Substitutions in an antibody Fv against the PTB domain of Docking protein 1

The target is the IRS-type PTB domain of human Docking protein 1: EGSQFWVTVQRTEAAERCGLHGSYVLRVEAERLTLLTVGAQSQILEPLLSWPYTLLRRYGRDKVMFSFEAGRRCPSGPGTFTFQTAQGNDIFQAVETAIHRQKAQGKAG

The starting Fv, with each chain numbered sequentially, is: VH: QVQLVQSGAEVKKPGASVKVSCKAFGYTFTSKLLHWVRQAPGQGLEWVGWISPRTGDTNYAQKFQGRVTMTRDTSISTAYMELSRLRSDDTAVYYCARGLTNPRGFDIWGQGTMVTVSS VL: DIQMTQSPSSVSASVGDRVTIACRASESIVDNLNWYQQRPGKAPQLLIYAASTLASGVPSRFSGSGSGTDFTLTINSLQPEDFATYYCQQNLVLPFTFGGGTKLEIK

Structure prediction before any mutation:
């Protein structure tokens, strides 16, 4: 469970490697980012790929995109994943909030 | 109808190489990563690595780095895993498996290829 | 690497019994936990993914639970065909790692 955003995957070497093209839902979860596809018949979101925040090298956004660089140990392999979206700031803020909460819980626990 | 079909059993001497094939049927070969997992007799499962059939990119477990090479031929929807400098503890069944990456797991497995390394 | 520890290593049970198998990760894997069944001489088959979601065609007597580090596979009303070895697997971080397996023997 987490904030969800419609995004379009921009072609990068990492996205191409993973066979990603077109539109998906990006969910900002408590400990990871998850990319989901819509089942053609069911209209139910189905998880496709995830990236734990601890394995992201960097992330950023502007008015037309959100982007992150996956580390080598991500299941996707390393590299840049870039998503076309008008909600780049919202995604960035959601990720910042999730990471801050994760660090606070780890420190308290 | 979706299936992965592997090449037959191999018997090798220490120091040799083995190349196992895995042919995909019933889905778009280039749409998913393909993983290799091995199982020594009476033992558990061990992840070897994956290949992207679309790009040829690979990712190997550190234990196999330098000894394993994964390749593919998209024209015949076939992936290959070659393991060199074989030793007796490489004796195992080698599986290819289709991986939707996390969180969905390996949903289709090949039947396995027994590789026996003996003096 | 994330270590996956299964317990027990083997269990003997009767048809109709409820069997519970535990899997512990050395660090949080959220719900990136899969369960596989392997019958003798066969390839593993996916039973459960995302800790609790049954794979297509898996009987409802199988269930999974847990999040973080502690996970459980439960088989309600054990059937003769459930004689197999069960493996948990984390798929959050490479290398993917498996538990040591739990061999289920039917009395």
């Amino acid at each position: 469970e987490g904030s969800q955003f419609w995004v379009t995957v921009q072609r990068t070497e990492a996205a191409e490697r993973c066979g990603l093209h077109g539109s998906y839902v990006l969910r900002v979860e408590a400990e990871r980012l998850t990319l989901l596809t819509v089942g053609a018949q069911s209209q139910i979101l189905e998880p496709l790929l995830s990236w734990p925040y601890t394995l992201l090298r960097r992330y950023g956004r502007d008015k037309v995109m959100f982007s992150f660089e996956a580390g080598r140990r991500c299941p996707s392999g390393p590299g840049t994943f870039t998503f076309q979206t008008a909600q780049g700031n919202d995604i960035f803020q959601a990720v910042e909030t999730a990471i801050h909460r994760q660090k606070a819980q780890g420190k308290a626990g | 109808q979706v299936q992965l079909v592997q090449s037959g059993a191999e018997v090798k001497k220490p120091g040799a190489s083995v190349k196992v094939s895995c042919k995909a049927f019933g889905y778009t070969f280039t749409s998913k990563l393909l993983h290799w997992v091995r199982q020594a007799p009476g033992q558990g499962l061990e992840w070897v690595g994956w290949i992207s059939p679309r790009t040829g990119d690979t990712n190997y477990a550190q234990k196999f780095q330098g000894r394993v090479t994964m390749t593919r031929d998209t024209s015949i929807s076939t992936a290959y895993m070659e393991l060199s400098r074989l030793r007796s503890d490489d004796t195992a069944v080698y599986y290819c498996a289709r991986g939707l990456t996390n969180p969905r797991g390996f949903d289709i497995w090949g039947q396995g290829t027994m590789v026996t390394v003996s003096s | 690497d994330i270590q996956m520890t299964q317990s027990p290593s083997s269990v003997s049970a009767s048809v109709g019994d409820r069997v519970t198998i535990a899997c512990r990760a050395s660090e949080s894997i959220v719900d990136n936990l899969n369960w596989y069944q392997q019958r003798p001489g066969k390839a593993p088959q996916l039973l459960i993914y995302a800790a609790s979601t049954l794979a297509s065609g898996v009987p409802s007597r199988f269930s999974g639970s847990g999040s973080g580090t502690d996970f459980t596979l439960t088989i309600n009303s054990l059937q003769p065909e459930d004689f197999a070895t069960y493996y948990c697997q984390q798929n959050l971080v490479l290398p993917f790692t498996f538990g040591g397996g739990t061999k289920l023997e039917i009395k």

All structures and changes in binding described here are computed predictions, and none has been measured.

The first mutant is heavy P103I/light A55H. Heavy P103, in CDR-H3, rests against target P47, while light A55 makes no steady contact. The mutant is predicted to bind slightly better and becomes the parent sequence. The isoleucine reaches target L48 and L49 as well as P47, and is the likelier contributor because light H55 stays off the target.

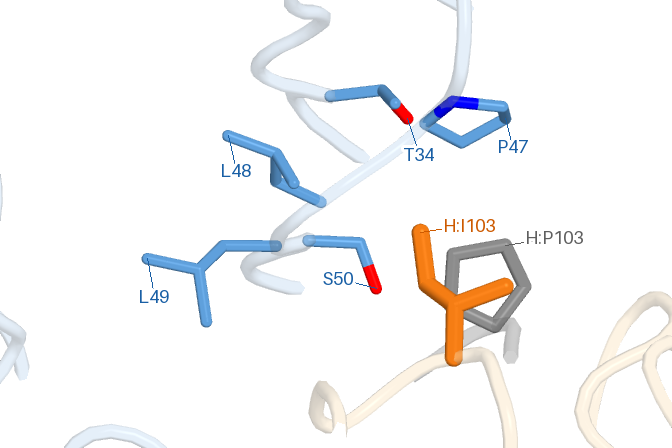
Heavy P103I near target P47, L48 and L49, with the old side chain gray, the new one orange and the target residues blue. Throughout, dashed lines are the polar contacts of just the one model drawn; only those that persist from model to model count as bonds in the text.

Heavy N102I replaces an asparagine that touches target L49 and P75 and hydrogen-bonds to the S50 backbone. The modelled interaction gets stronger, and the substitution is kept. Isoleucine lies against target C18, L49 and P75 and forms a backbone hydrogen bond with L48, while heavy T101 loses its own bond to that residue. This largely nonpolar patch probably suits a hydrocarbon better than an amide.

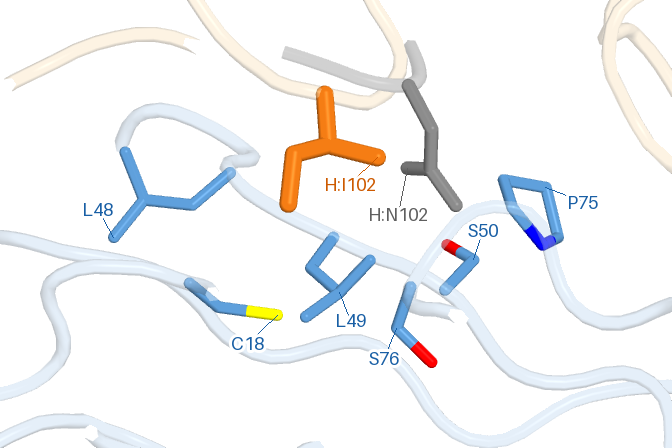
Heavy N102I among target C18, L48, L49 and P75.

Heavy D57E/light S28R alters a salt bridge to target R17 and a hydrogen bond to target E31, respectively. Predicted affinity is about the same, so the parent sequence stands. Glutamate preserves the bridge and arginine adds one to target E31, but CDR-H2 loses packing against target E16 and S76, which may offset the gain.

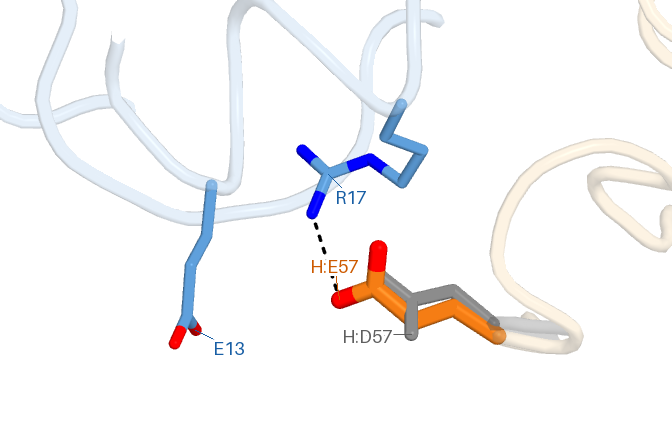
Heavy D57E beside target E13 and R17.

In heavy T101F/light L92V, the original residues touch target L48 and P52, respectively. The mutant comes out level in the prediction and is not kept. Each new side chain meets the same partner, so the added ring appears to find no further surface to cover.

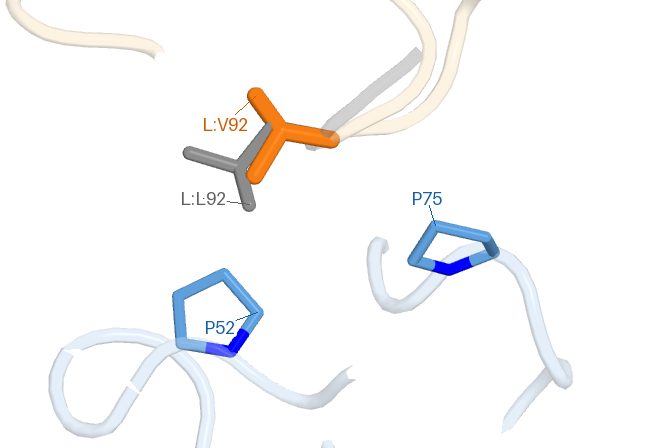
Light L92V near target P52 and P75.

Heavy S52Q/I103L changes a serine hydrogen-bonded to the target R17 backbone and an isoleucine that now spans target P47 to S50, with a backbone bond to L48. This mutant underperforms in silico and is dropped. Both replacements retain their contacts, but heavy T55 loses target E16 and R17, and heavy R54 approaches the like-charged target R11. The longer glutamine may disturb CDR-H2, although neither substitution is tested alone.

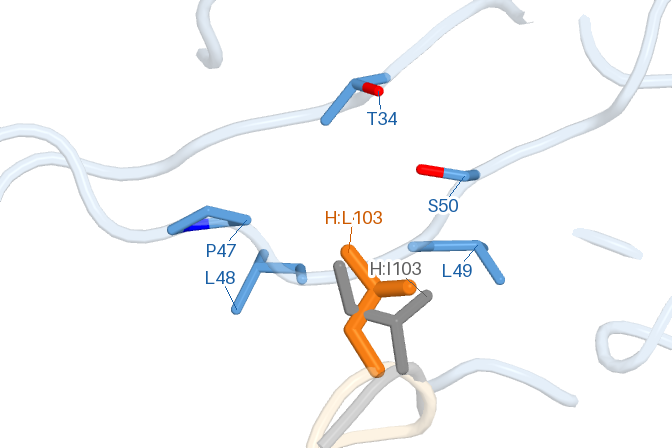
Heavy I103L along target P47 to S50.

Light N32S shortens a CDR-L1 residue that only grazes target R32. Predicted binding is essentially unchanged, and the parent sequence is retained. Serine gains a hydrogen bond to that arginine, apparently of little net value.

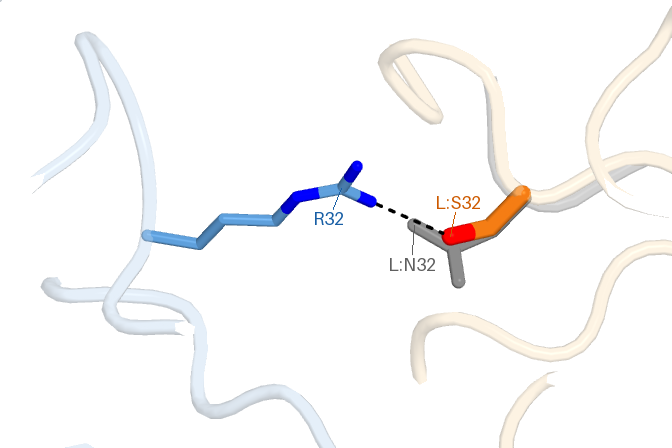
Light N32S next to target R32.

Heavy T28D/heavy I102N/light T53N changes two positions without steady contacts and removes the isoleucine from target C18, L49 and P75. Predicted affinity is lower, and none of the three is kept. Asparagine again bonds to target S50 but gives up C18, L49 and the backbone bond to L48. Since this reverses the earlier single substitution, heavy 102 is the probable cause.

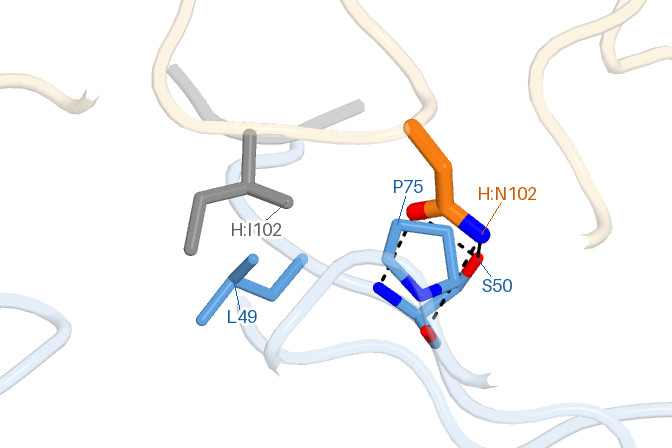
Heavy I102N near target L49, S50 and P75, with the old binder overlaid on the new pose.

Heavy W50H replaces a CDR-H2 tryptophan that lies against target R17, S76 and G77 and hydrogen-bonds to the P75 backbone. The mutant is predicted to bind far worse and is discarded. Histidine scarcely reaches target P75, and heavy N59 loses its bond to target R72. The smaller ring seems unable to supply the indole's combination of a broad face and a well-placed donor.

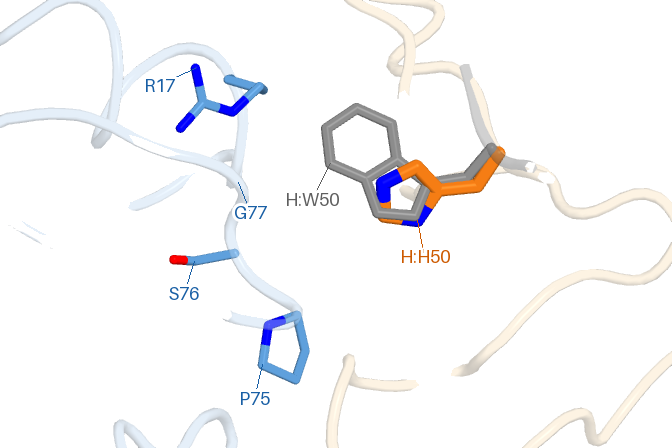
Heavy W50H with target R17, P75, S76 and G77.

Heavy T101Y/light F96V changes residues in contact with target L48 and P75, respectively. The modelled interaction gets weaker, leaving the parent sequence in place. Tyrosine still touches target L48, whereas valine has no steady contact. Because an aromatic residue at heavy 101 was tolerated earlier, losing the light-chain ring against the target proline is the likelier explanation.

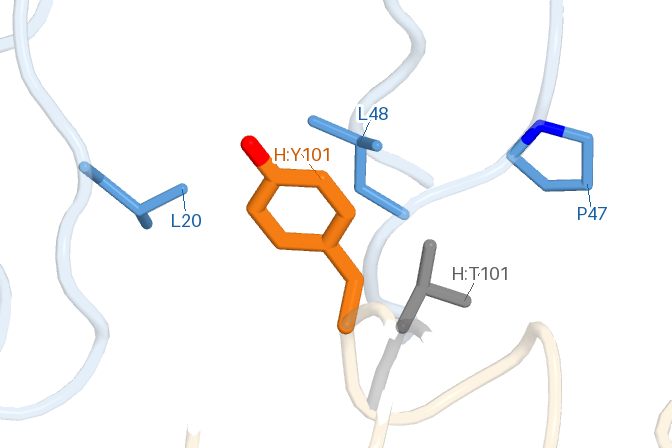
Heavy T101Y near target L20, P47 and L48.

Heavy I102Y/light I29V/light N32S combines changes at the isoleucine on target C18, L49 and P75, a noncontacting position, and the asparagine near target R32. It performs about as well as the parent sequence in silico and is not adopted. Tyrosine keeps the isoleucine's contacts and adds target S76, and serine bonds to target R32, while CDR-H2 loses some contacts. The patch appears to accommodate a ring without clear benefit.

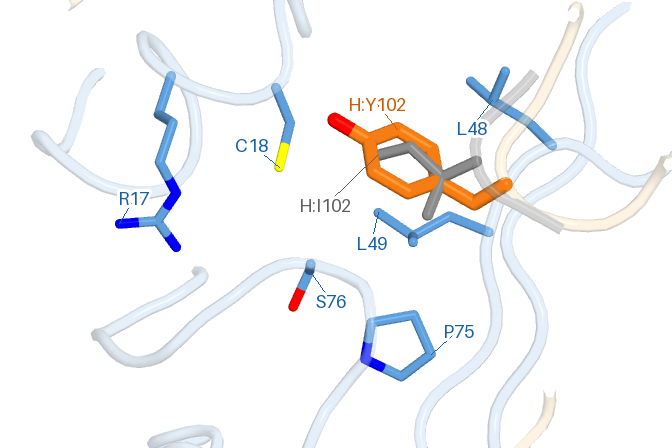
Heavy I102Y among target C18, L49, P75 and S76.

In heavy N59Q/heavy I103H/light N32E, the old residues respectively bond to the target R72 backbone, cover target P47 to S50, and brush target R32. Predicted affinity hardly moves, and the parent sequence stays. Glutamate gains a salt bridge to target R32 and a hydrogen bond to S50. However, glutamine trades its bond for contact with target G77, and histidine retains only target P47, so gains and losses may cancel.

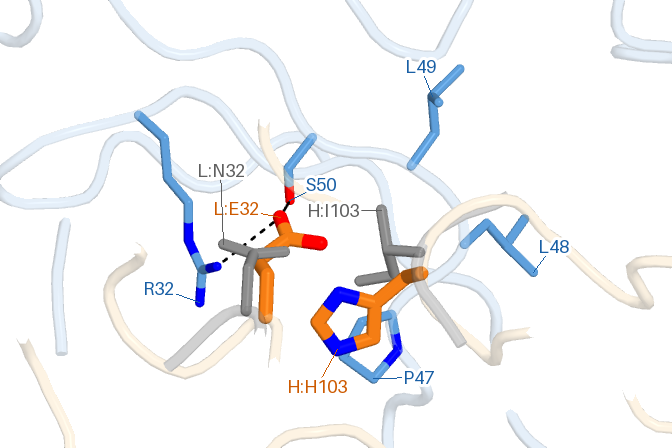
Heavy I103H and light N32E with target R32 and P47 to S50.

Heavy W50G/light F96D replaces two aromatic residues that both contact target P75. The mutant comes out far behind in the prediction and is rejected. No reliable pose emerges, so its contacts cannot be described. Removing both rings and introducing a charge beside a nonpolar patch plausibly undoes the core of the interface.

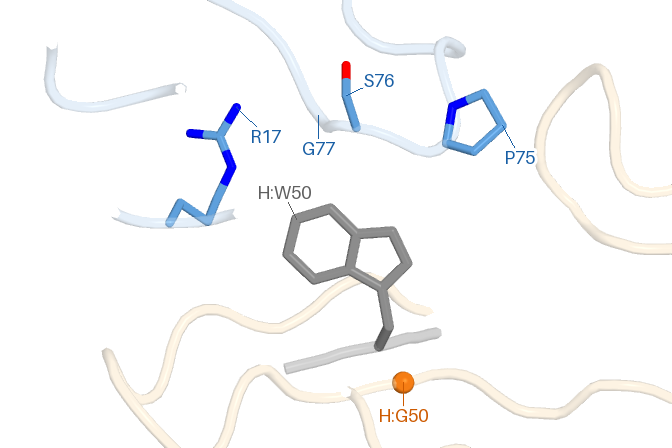
Heavy W50G with target R17, P75, S76 and G77.

Heavy I103P exchanges the isoleucine along target P47 to S50 for the starting residue. It is predicted to bind worse, so isoleucine remains. Proline touches target P47, L48 and L49 but loses S50 and the backbone bond to L48. Its rigid ring and lack of an amide hydrogen probably hinder pairing with this target strand.

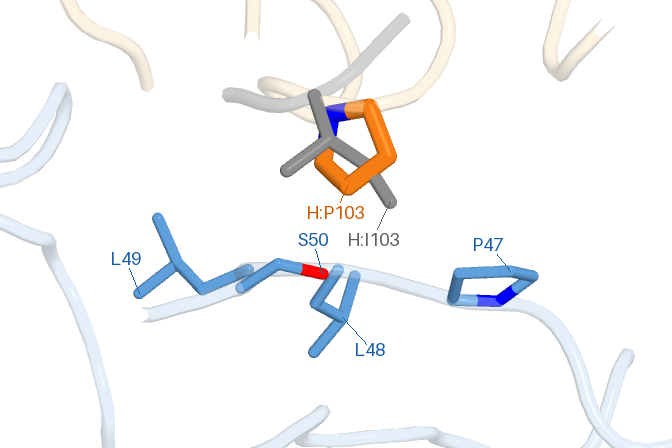
Heavy I103P along target P47 to S50.

Heavy L33F/light L92F replaces a CDR-H1 leucine at the fringe of target R17 and P75 and a CDR-L3 leucine against target P52. The mutant outperforms the parent sequence in silico and takes its place. Heavy F33 lies against target R17 and C18, and light F92 covers target R32 as well as P52. Aromatic faces pack well against arginine and may fill space the leucines left open, but the two contributions cannot be separated.

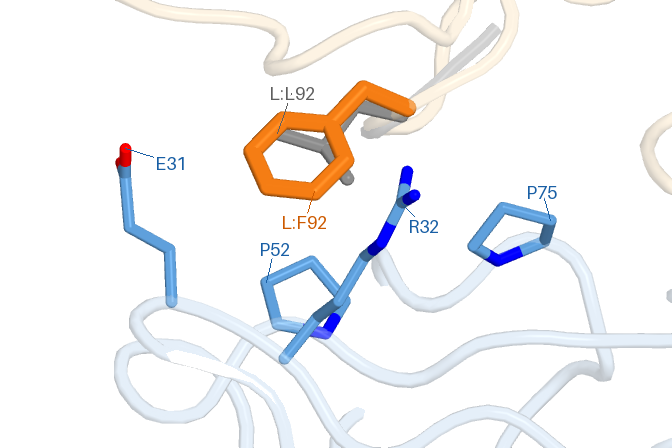
Light L92F near target E31, R32, P52 and P75.

Light V30R/F92V/L94Q changes side chains that rest on target E31 and R32, on R32 and P52, and on R73 to P75, respectively. Predicted affinity is far lower, and the mutant is set aside. Arginine forms a salt bridge to target E29 but sits near the positive R27 and R32. Valine makes only glancing contacts, and glutamine keeps the backbone bonds to target R73 but no longer packs against C74 or P75. Charge repulsion and lost nonpolar contact may both contribute.

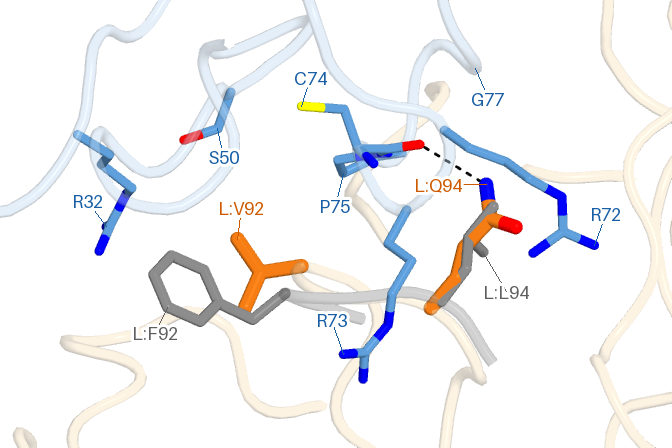
Light L94Q and F92V with target R32, S50 and R72 to P75.

Heavy I102V trims the side chain that meets target C18, L49 and P75. The modelled interaction is about as strong as before, and the substitution is not kept. Valine only skims target C18, while heavy I103 picks up target P75 and S76, suggesting that the loop can redistribute its packing.

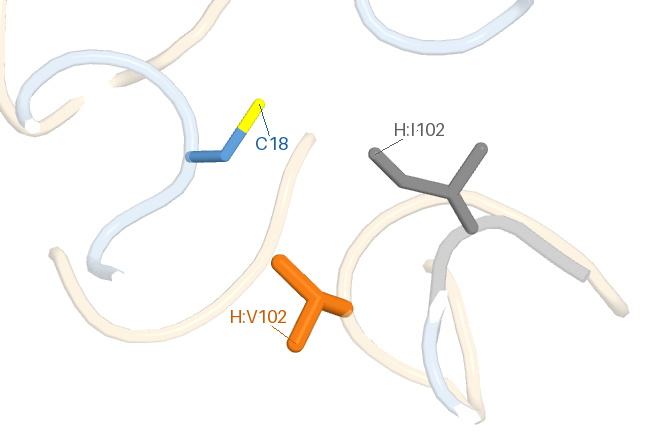
Heavy I102V near target C18, with the old binder overlaid on the new pose.

Heavy G99A/I102L/I103A alters a glycine with no steady contact and the isoleucines that together cover target C18, P47 to L49, and P75. The mutant comes out slightly ahead in the prediction and is carried forward. Heavy L102 touches target L49, P75 and S76, heavy A103 touches target P47 and L48, and heavy A99 stays off the target. Heavy 102 and 103 both regain backbone bonds to target L48 that the parent sequence had lost. Better strand pairing may explain the gain, though no single substitution can be credited.

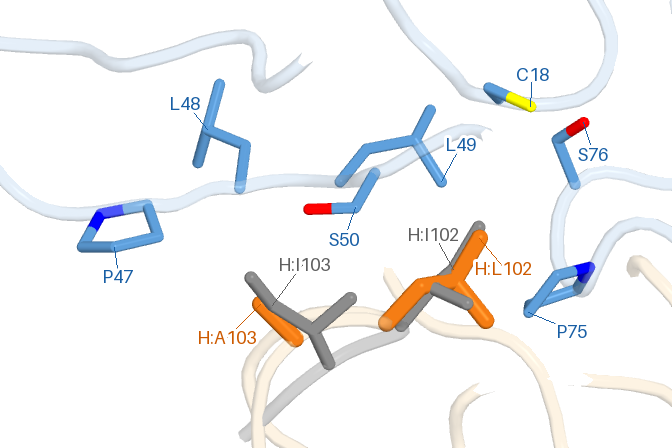
Heavy I102L and I103A with target P47 to S50, P75 and S76.

The best design overall carries heavy L33F/G99A/N102L/P103A and light A55H/L92F, and is predicted to bind far better than the starting Fv, with a confidently modelled interface: VH: QVQLVQSGAEVKKPGASVKVSCKAFGYTFTSKFLHWVRQAPGQGLEWVGWISPRTGDTNYAQKFQGRVTMTRDTSISTAYMELSRLRSDDTAVYYCARALTLARGFDIWGQGTMVTVSS VL: DIQMTQSPSSVSASVGDRVTIACRASESIVDNLNWYQQRPGKAPQLLIYAASTLHSGVPSRFSGSGSGTDFTLTINSLQPEDFATYYCQQNFVLPFTFGGGTKLEIK

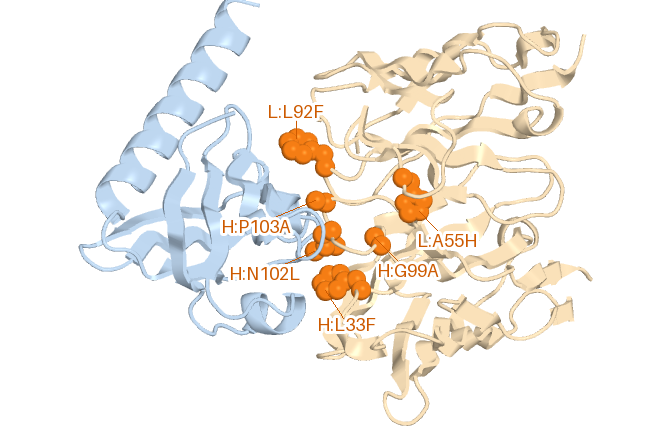
The whole final complex, with the target pale blue, the binder pale orange and side chains that differ from the start as orange spheres.

The predictions favor a binder that surrounds target P75 and its neighbors with aromatic and aliphatic side chains. Tryptophan at heavy 50 has the clearest support, while the evidence for light F96 and L94 comes from combined substitutions. Heavy 102 is best kept hydrophobic, with latitude in size. Heavy 103 appears to benefit more from a backbone able to pair with target L48 than from bulk. Phenylalanines at heavy 33 and light 92, against target R17 and R32, are favored as a pair.

Around this core, the modelled interface keeps salt bridges from heavy D57 to target R17 and from light D31 to target R32, but additional polar contacts bring no clear predicted gain. The predictions argue against shrinking the interface aromatics, asparagine at heavy 102 and proline at heavy 103. Less certainly, they also disfavor a longer side chain at heavy 52, a polar one at light 94 and a positive charge at light 30, beside target R27 and R32.